The target is a Nudix hydrolase domain-containing protein from Candidatus Komeilibacteria.

Target sequence: MKDLFYKFIHPFRRVYWFIVRPNTRGVKGIPIHGNSVLMIKNSYVRNKYWTFPGGRIKRGEDPRQAAHRETREEVGIDSKQYHFLHTYKNIKEHKRDTVYVFTTVVDSDSFKIDTAEVLEAQWFTIDALPAFLSPSIPQYIPLLKNRVHETDKNKF

Starting minibinder: HEESEEMSREEKREFLELLLRQLRALERALQQQRQEDLQELQQIIAEDGGENEEGQGVLQQLQQQQQQESQQRQQEIKKAEEEINAALAAL

Predicted complex (target, then binder):
């Protein structure tokens, strides 16, 4: 029994892990103003790299609604139209996060941070992003540059 | 009259058959989750209206990635099923 159990424990656990592993869903909402995007530093993470507004998707909430809510809560932007840009999976420790990334064009560069969650926020031109970025961002920078440049052209 | 410290032949059979049922249930659940993920992304892109070329490209990449991951997962499940079936045949 012990030999039979140990023989099958590893392949069974590997398959079982895919099903019972916690699967969380998250969003990013990227405000675009002109040729710039709004980035933040979260107050609660150890590494203070630049990232975008975002957070977890609540049960029963669709990803676009979550992007709107998190962006409003964190940086005070109550934009109505969020457009899908990218999705990716973070696999760290014992979690599998699916993240949906949206953009929203805003008419003003005004924002108001929630100081409980956001340490600082700043607009960066898309061609001069800061060097210390969240590790997930480089994978979609080309898509984001294209979106920002297309949005800027169509302003007129 | 059975040995108290070891599983009987029938208890070993029941354990191995339970593992097979659990592996098959796990595969079905994983396949369903993949389909739900794709359907959710397809709906998100459709809600943008018009053409979202970035979204369509991302959808294609996700489909390819999920197909590769599914193939790897199916290979691991197949290996486990073959090992369990061989153990069943040896009883």
């Amino acid at each position: 029994m012990k030999d039979l159990f140990y023989k099958f424990i590893h392949p069974f656990r590997r398959v079982y892990w895919f099903i019972v592993r916690p699967n969380t869903r998250g969003v990013k909402g990227i405000p675009i103003h002109g040729n710039s995007v709004l980035m933040i530093k979260n107050s609660y993470v150890r590494n203070k790299y630049w990232t975008f507004p975002g957070g977890r998707i609540k049960r029963g909430e669709d990803p676009r609604q979550a992007a709107h809510r998190e962006t409003r809560e964190e940086v005070g932007i109550d934009s109505k139209q969020y457009h899908f840009l990218h999705t990716y999976k973070n696999i760290k420790e014992h979690k599998r996060d699916t993240v949906y990334v949206f953009t929203t064009v805003v008419d003003s560069d005004s924002f108001k941070i929630d100081t409980a969650e956001v340490l600082e926020a700043q607009w960066f031109t898309i061609d001069a992003l800061p060097a210390f970025l969240s590790p997930s961002i480089p994978q979609y920078i080309p898509l984001l540059k294209n979106r920002v440049h297309e949005t800027d052209k169509n302003k007129f | 009259h059975e040995e108290s410290e070891e599983m009987s032949r029938e208890e070993k059979r029941e354990f191995l058959e339970l593992l097979l049922r659990q592996l098959r249930a796990l595969e079905r659940a994983l396949q369903q989750q993949r389909q739900e993920d794709l359907q959710e992304l397809q709906q998100i892109i459709a809600e943008d209206g018009g053409e979202n070329e970035e979204g369509q490209g991302v959808l294609q990449q996700l489909q390819q990635q999920q197909q590769q991951e599914s193939q790897q997962r199916q290979q691991e499940i197949k290996k486990a099923e073959e090992e369990i079936n061989a153990a069943l045949a040896a009883l």

The structures and binding effects that follow are computed estimates, not measurements.

The first round tests Q33→N, which we can call neutral for predicted binding. The shorter amide still hydrogen-bonds to target R96, so little changes, and the starting sequence remains the working design.

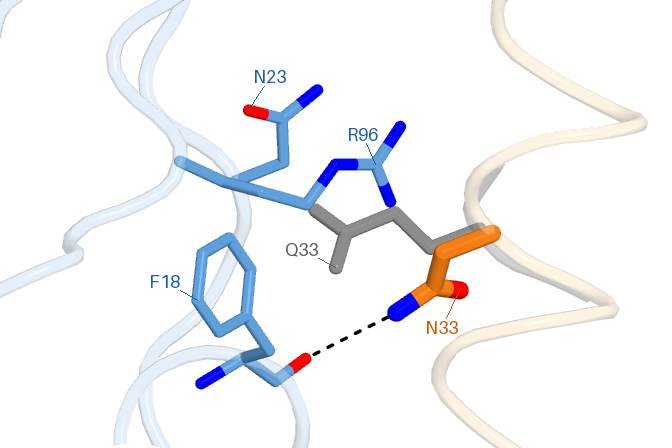
Q33→N near target F18, N23 and R96, with the old side chain gray, the new one orange and target residues blue. Throughout, dashed lines are the polar contacts of just the one model drawn; the description keeps to bonds found in a majority of the models.

The L26→I + A29→I + E40→Y variant underperforms the working design in predicted binding. Binder L26 and A29 had rested against target I19, while E40 paired with target R25 and hydrogen-bonded to Y100. Tyrosine cannot form that salt bridge, but the variant has no reliable modelled pose, so the cause remains uncertain.

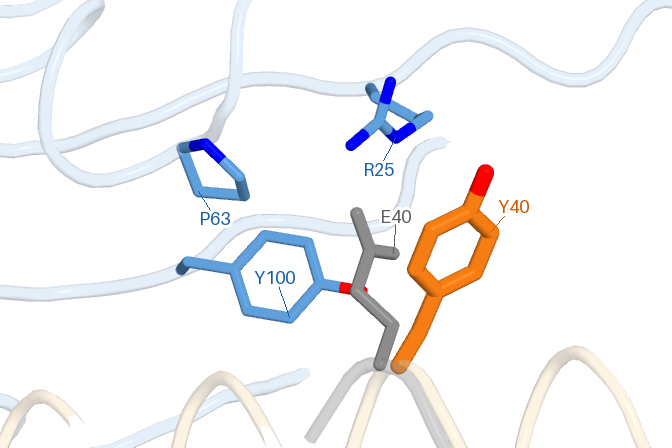
E40→Y, laid onto the earlier pose, with target R25, P63 and Y100.

With R34→Q + I77→L + E83→Q, modelled binding is judged better. Position 77 leaves target V15 and position 83 leaves target F8, and none of the new side chains holds a steady contact, although binder A80 now meets target F12. The contacts do not readily explain the gain. All three mutations enter the working design.

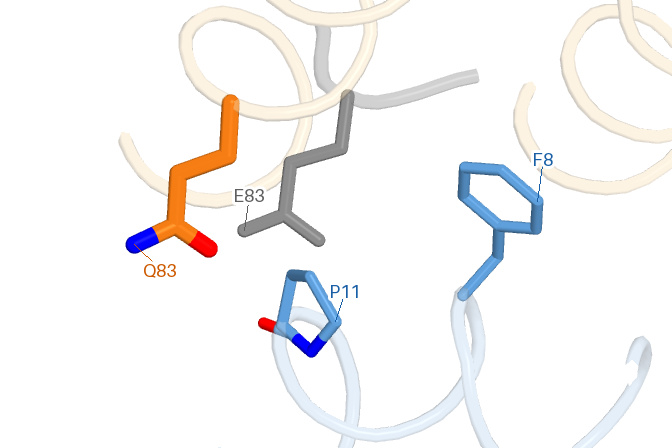
E83→Q with target F8 and P11.

L16→Y + E47→K + V58→A counts as neutral for predicted binding and is not kept. The tyrosine adds target L4 to the existing F8 contact, while the alanine retains target F84 but loses H86. Reversing the charge at 47 swaps a salt bridge with target R64 for one with neighboring D62, suggesting that this spot accepts either sign.

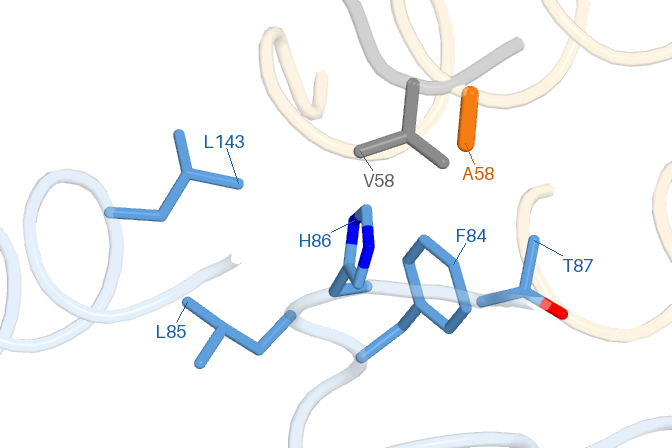
V58→A with target F84, H86 and T87.

The K12→R + L19→A + E54→K variant falls behind the working design in computed binding. The arginine only grazes target L4. Alanine at 19 gives up hydrophobic contact with target F8 and I9, and lysine at 54 forfeits a salt bridge with target R147. Either loss could be responsible.

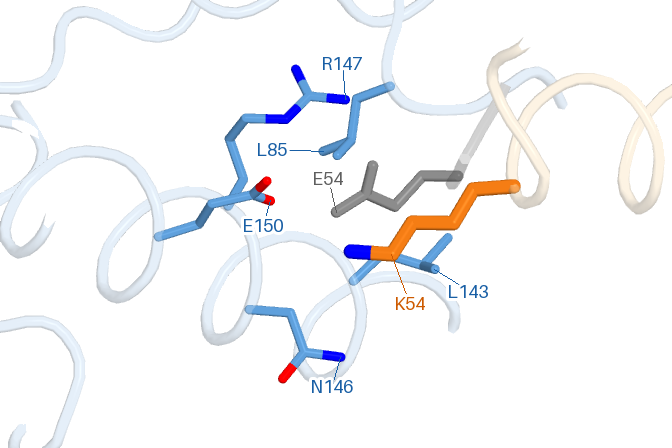
E54→K with target L143, R147 and E150.

For E69→V + K79→R + I84→V, predicted binding is judged equivalent, and the working design stands. None of these positions had a steady contact. In a shifted pose, V69 reaches target I91 and V84 reaches target F12, but binder L19 and L23 lose aromatic partners, so gains and losses may cancel.

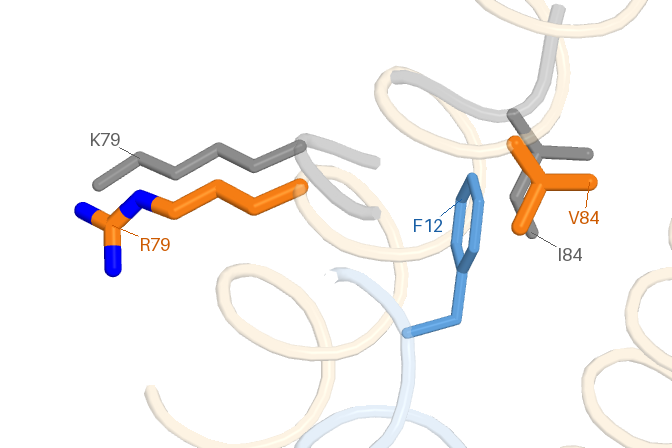
I84→V and K79→R with target F12, the old binder laid onto the new pose.

L41→E + E54→N + E69→K is a heavy loser for predicted binding, and no dependable pose emerges. Binder L41 had lain against target F84 and T87, where a carboxylate would probably be costly to bury. Asparagine at 54 also removes the charge that paired with target R147. Position 69 had no steady partner, and the three effects cannot be separated.

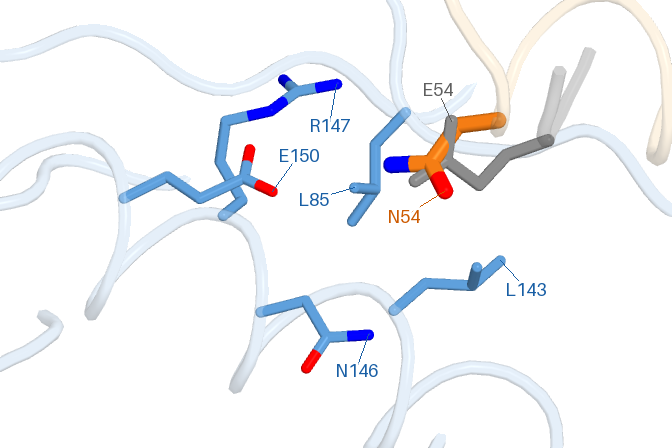
E54→N with target L143, R147 and E150.

The K12→Q + L26→K + Q66→E variant outperforms the working design in modelled binding and replaces it. The pose shifts, and two previously unengaged positions find partners: Q12 lies against target F8, and E66 forms a salt bridge with target K89. Lysine at 26 keeps leucine's contact with target I19, adds F18 and hydrogen-bonds to the backbone of R21. A long hydrocarbon stem with a polar tip plausibly suits this edge of a hydrophobic patch, though the credit belongs to the set.

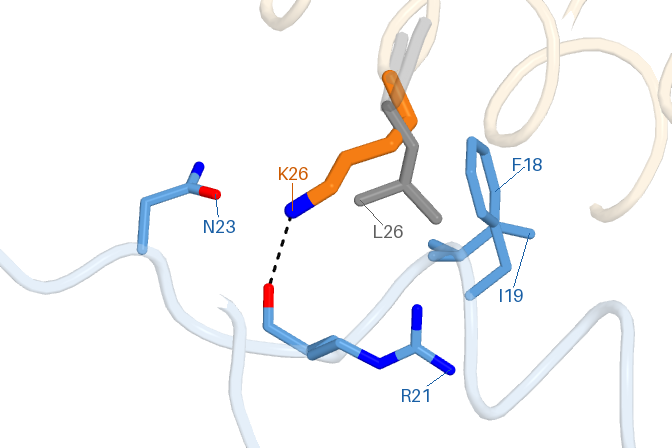
L26→K with target F18, I19, R21 and N23, the old binder laid onto the new pose.

Against this new working design, E5→I + E69→R + L77→Q is judged equivalent in predicted binding and is set aside. Position 5 touches target L4 either way. Position 69 trades a salt bridge with target R96 for contact with K89, and position 77 loosens its hold on target F18. Neither original contact appears essential here.

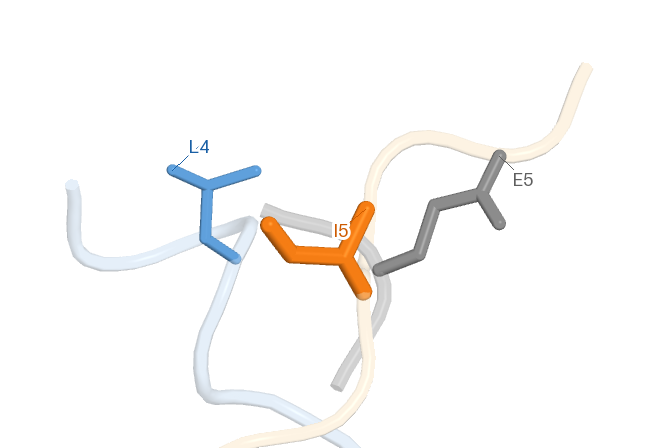
E5→I with target L4.

L19→A, on its own, is a loser for predicted binding. The leucine spanned target F12, V15 and I19, whereas alanine reaches only F12, and the pose shifts. This single mutation suggests that position 19 needs hydrophobic bulk, and it may account for the earlier loss that included it.

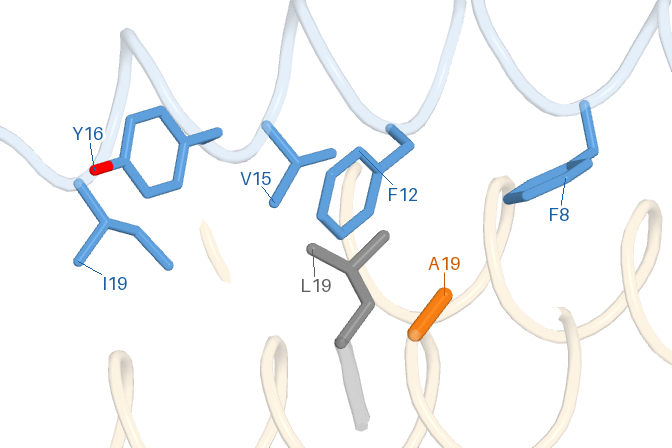
L19→A with target F12, V15 and I19.

The E40→N + E47→D + R73→G variant parallels the working design in computed binding and is not adopted. The shorter side chains at 40 and 47 lose their salt bridges with target R25 and R64. Glycine at 73 abandons target F18 but also removes a positive charge near R96. Binder E36 and D37 take over the pairing with target R25, which may compensate.

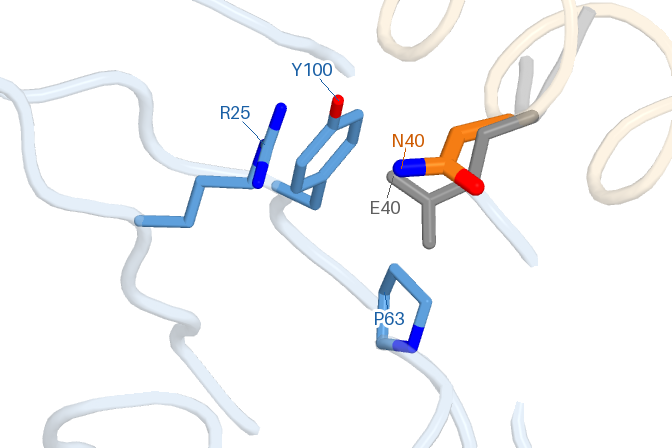
E40→N with target R25, P63 and Y100.

With L62→F + Q65→E + R73→F, predicted binding is judged better, and all three are carried forward. Phenylalanine at 62 extends the contact from target T87 to K89, while the formerly unengaged position 65 brushes target Y88 and K89. F73 keeps the contact with target F18 without placing a like charge beside R96. Binder E69 also gains a salt bridge with K89, so a better charge match to this basic surface is one possible explanation.

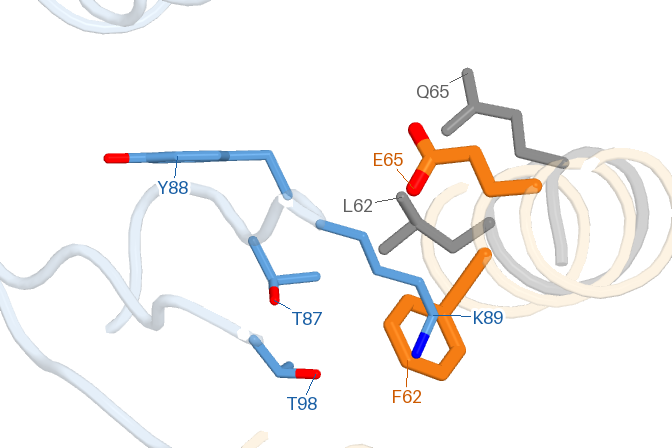
L62→F and Q65→E with target T87, Y88, K89 and T98.

L19→E + E69→D + F73→A proves a heavy loser for predicted binding. In a shifted pose, position 19 loses target F12 and position 73 loses target F18. The shorter acid at 69 retains target R96 but exchanges K89 for R21. Since glycine was tolerated at 73 in an earlier setting, the charge at hydrophobic position 19 is a stronger suspect, though it is not tested alone.

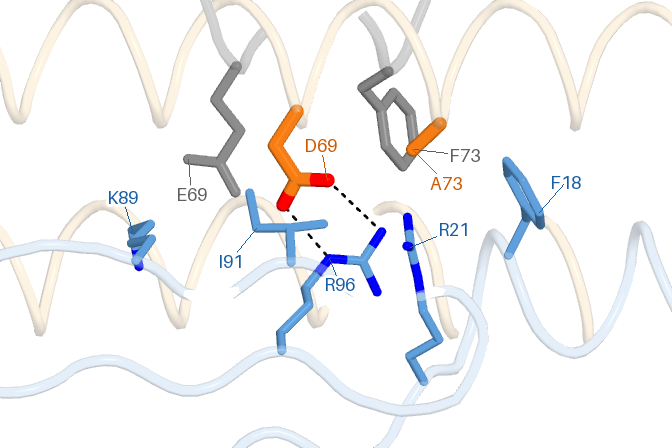
E69→D and F73→A with target F18, R21, K89, I91 and R96.

The L30→F variant surpasses the working design in modelled binding and takes its place. Both side chains lie against target R96, but an aromatic ring offers arginine a broad face and possibly a cation–π interaction. Binder K26 and L77 also regain contact with target F18. Here the gain can be assigned to one mutation.

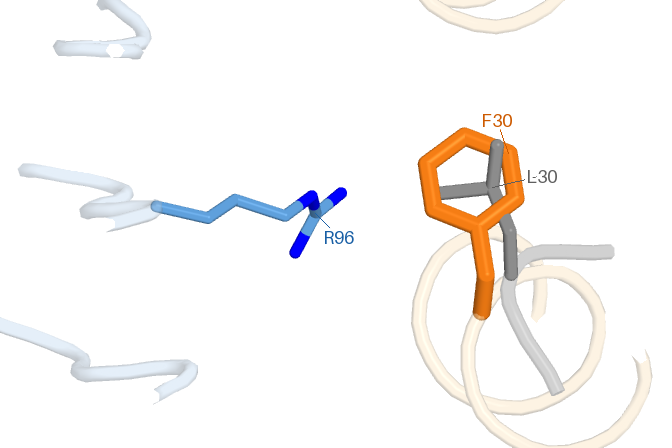
L30→F with target R96.

For E6→D + L77→D + A80→R, predicted binding is judged far worse. D6 gains a salt bridge with target K2, but D77 leaves target F18, and the long R80 meets target F12 where alanine had fitted against V15. The pose shifts, pulling binder M7 and Q12 off target F8. Glutamine was tolerated at 77, so new charges or crowding along the hydrophobic patch probably matter more than the missing leucine.

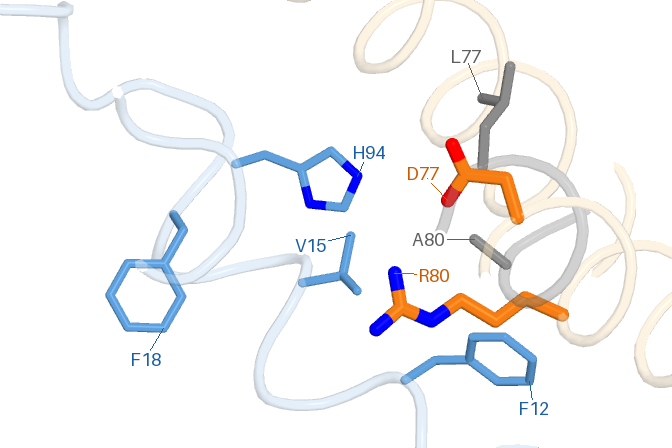
A80→R and L77→D with target F12, V15, F18 and H94.

E6→N + F62→G + E76→Q can be called neutral for predicted binding and is not retained. Position 6 remains peripheral, and Q76 keeps target F18 while turning a salt bridge with R21 into a hydrogen bond. Glycine at 62 loses target T87 and K89, and binder E66 and E69 lose their salt bridges to K89. The contacts do not explain why this costs so little, but the ring at 62 seems dispensable.

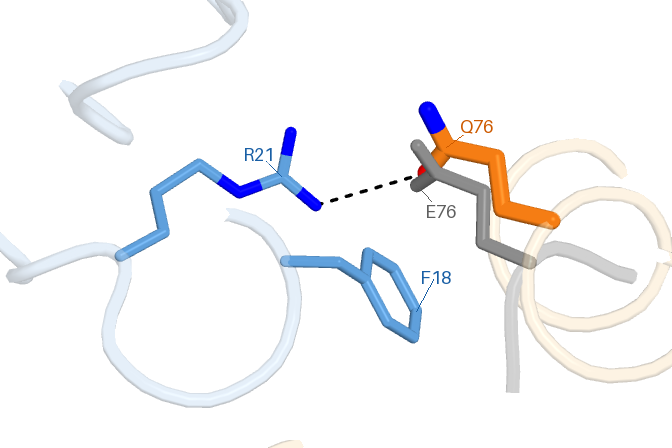
E76→Q with target F18 and R21.

The L16→I + D48→W + Q83→R variant trails the working design in computed binding. Isoleucine preserves the contacts with target F8 and F12, while R83 trades a hydrogen bond to the backbone of target P11 for contact with V15. Tryptophan at 48 touches target F84 but can neither pair with R64 nor accept the aspartate's hydrogen bond from the F84 backbone. Nearby binder I44 loses contacts too, making position 48 the likeliest source of the loss.

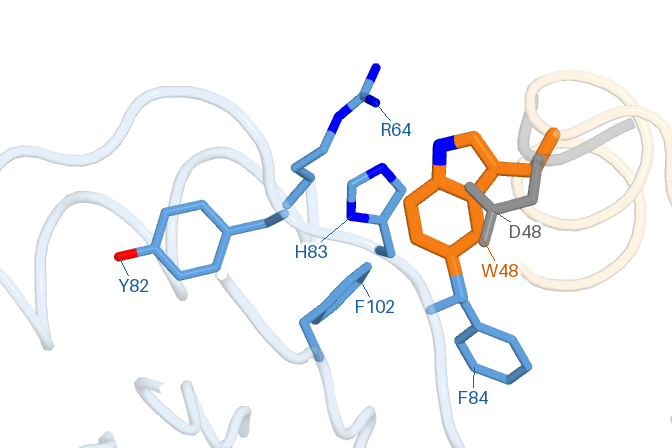
D48→W with target R64, H83, F84 and F102.

The best design is therefore the one completed by L30→F, and its predicted binding is far better than that of the start.

Final minibinder: HEESEEMSREEQREFLELLLRQLRAKERAFQQQQQEDLQELQQIIAEDGGENEEGQGVLQQFQQEEQQESQQFQQELKKAEEQINAALAAL

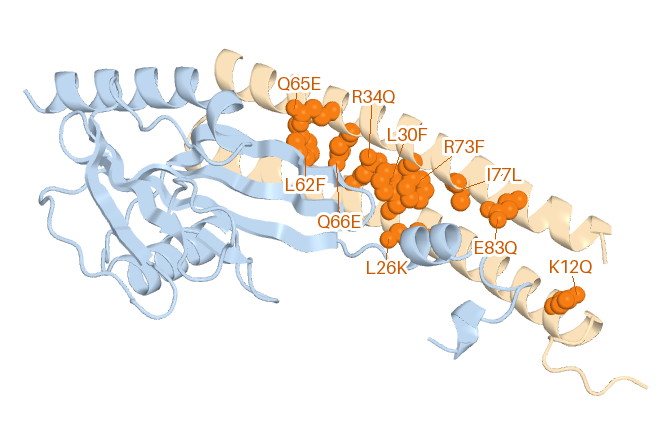
The final complex, with the target pale blue, the binder pale orange and side chains that differ from the start as orange spheres.

The predictions favor a binder that covers two hydrophobic patches and complements the basic residues around them. The first patch, running from target F8 to I19, is met by binder F15, L16, L19 and L23, with F73, L77 and a small A80 from the second helix. Leucine at 19 has the most direct support, and lysine fits the edge at 26. The second patch, around target F84, Y100 and F102, takes aliphatic side chains at binder 41 and 44.

Among the basic residues, target R96 favors phenylalanine over leucine at binder 30, and target R64 appears well served by aspartate at 48, which also bonds to the target backbone. Binder acids at 37, 40, 66 and 69 pair with target R25, K89 and R96, although several of these salt bridges seem replaceable. The predictions argue against shrinking L19 and, less directly because the mutations came in groups, against charges at binder 19, 41, 77 or 80 and a bulky aromatic at 48.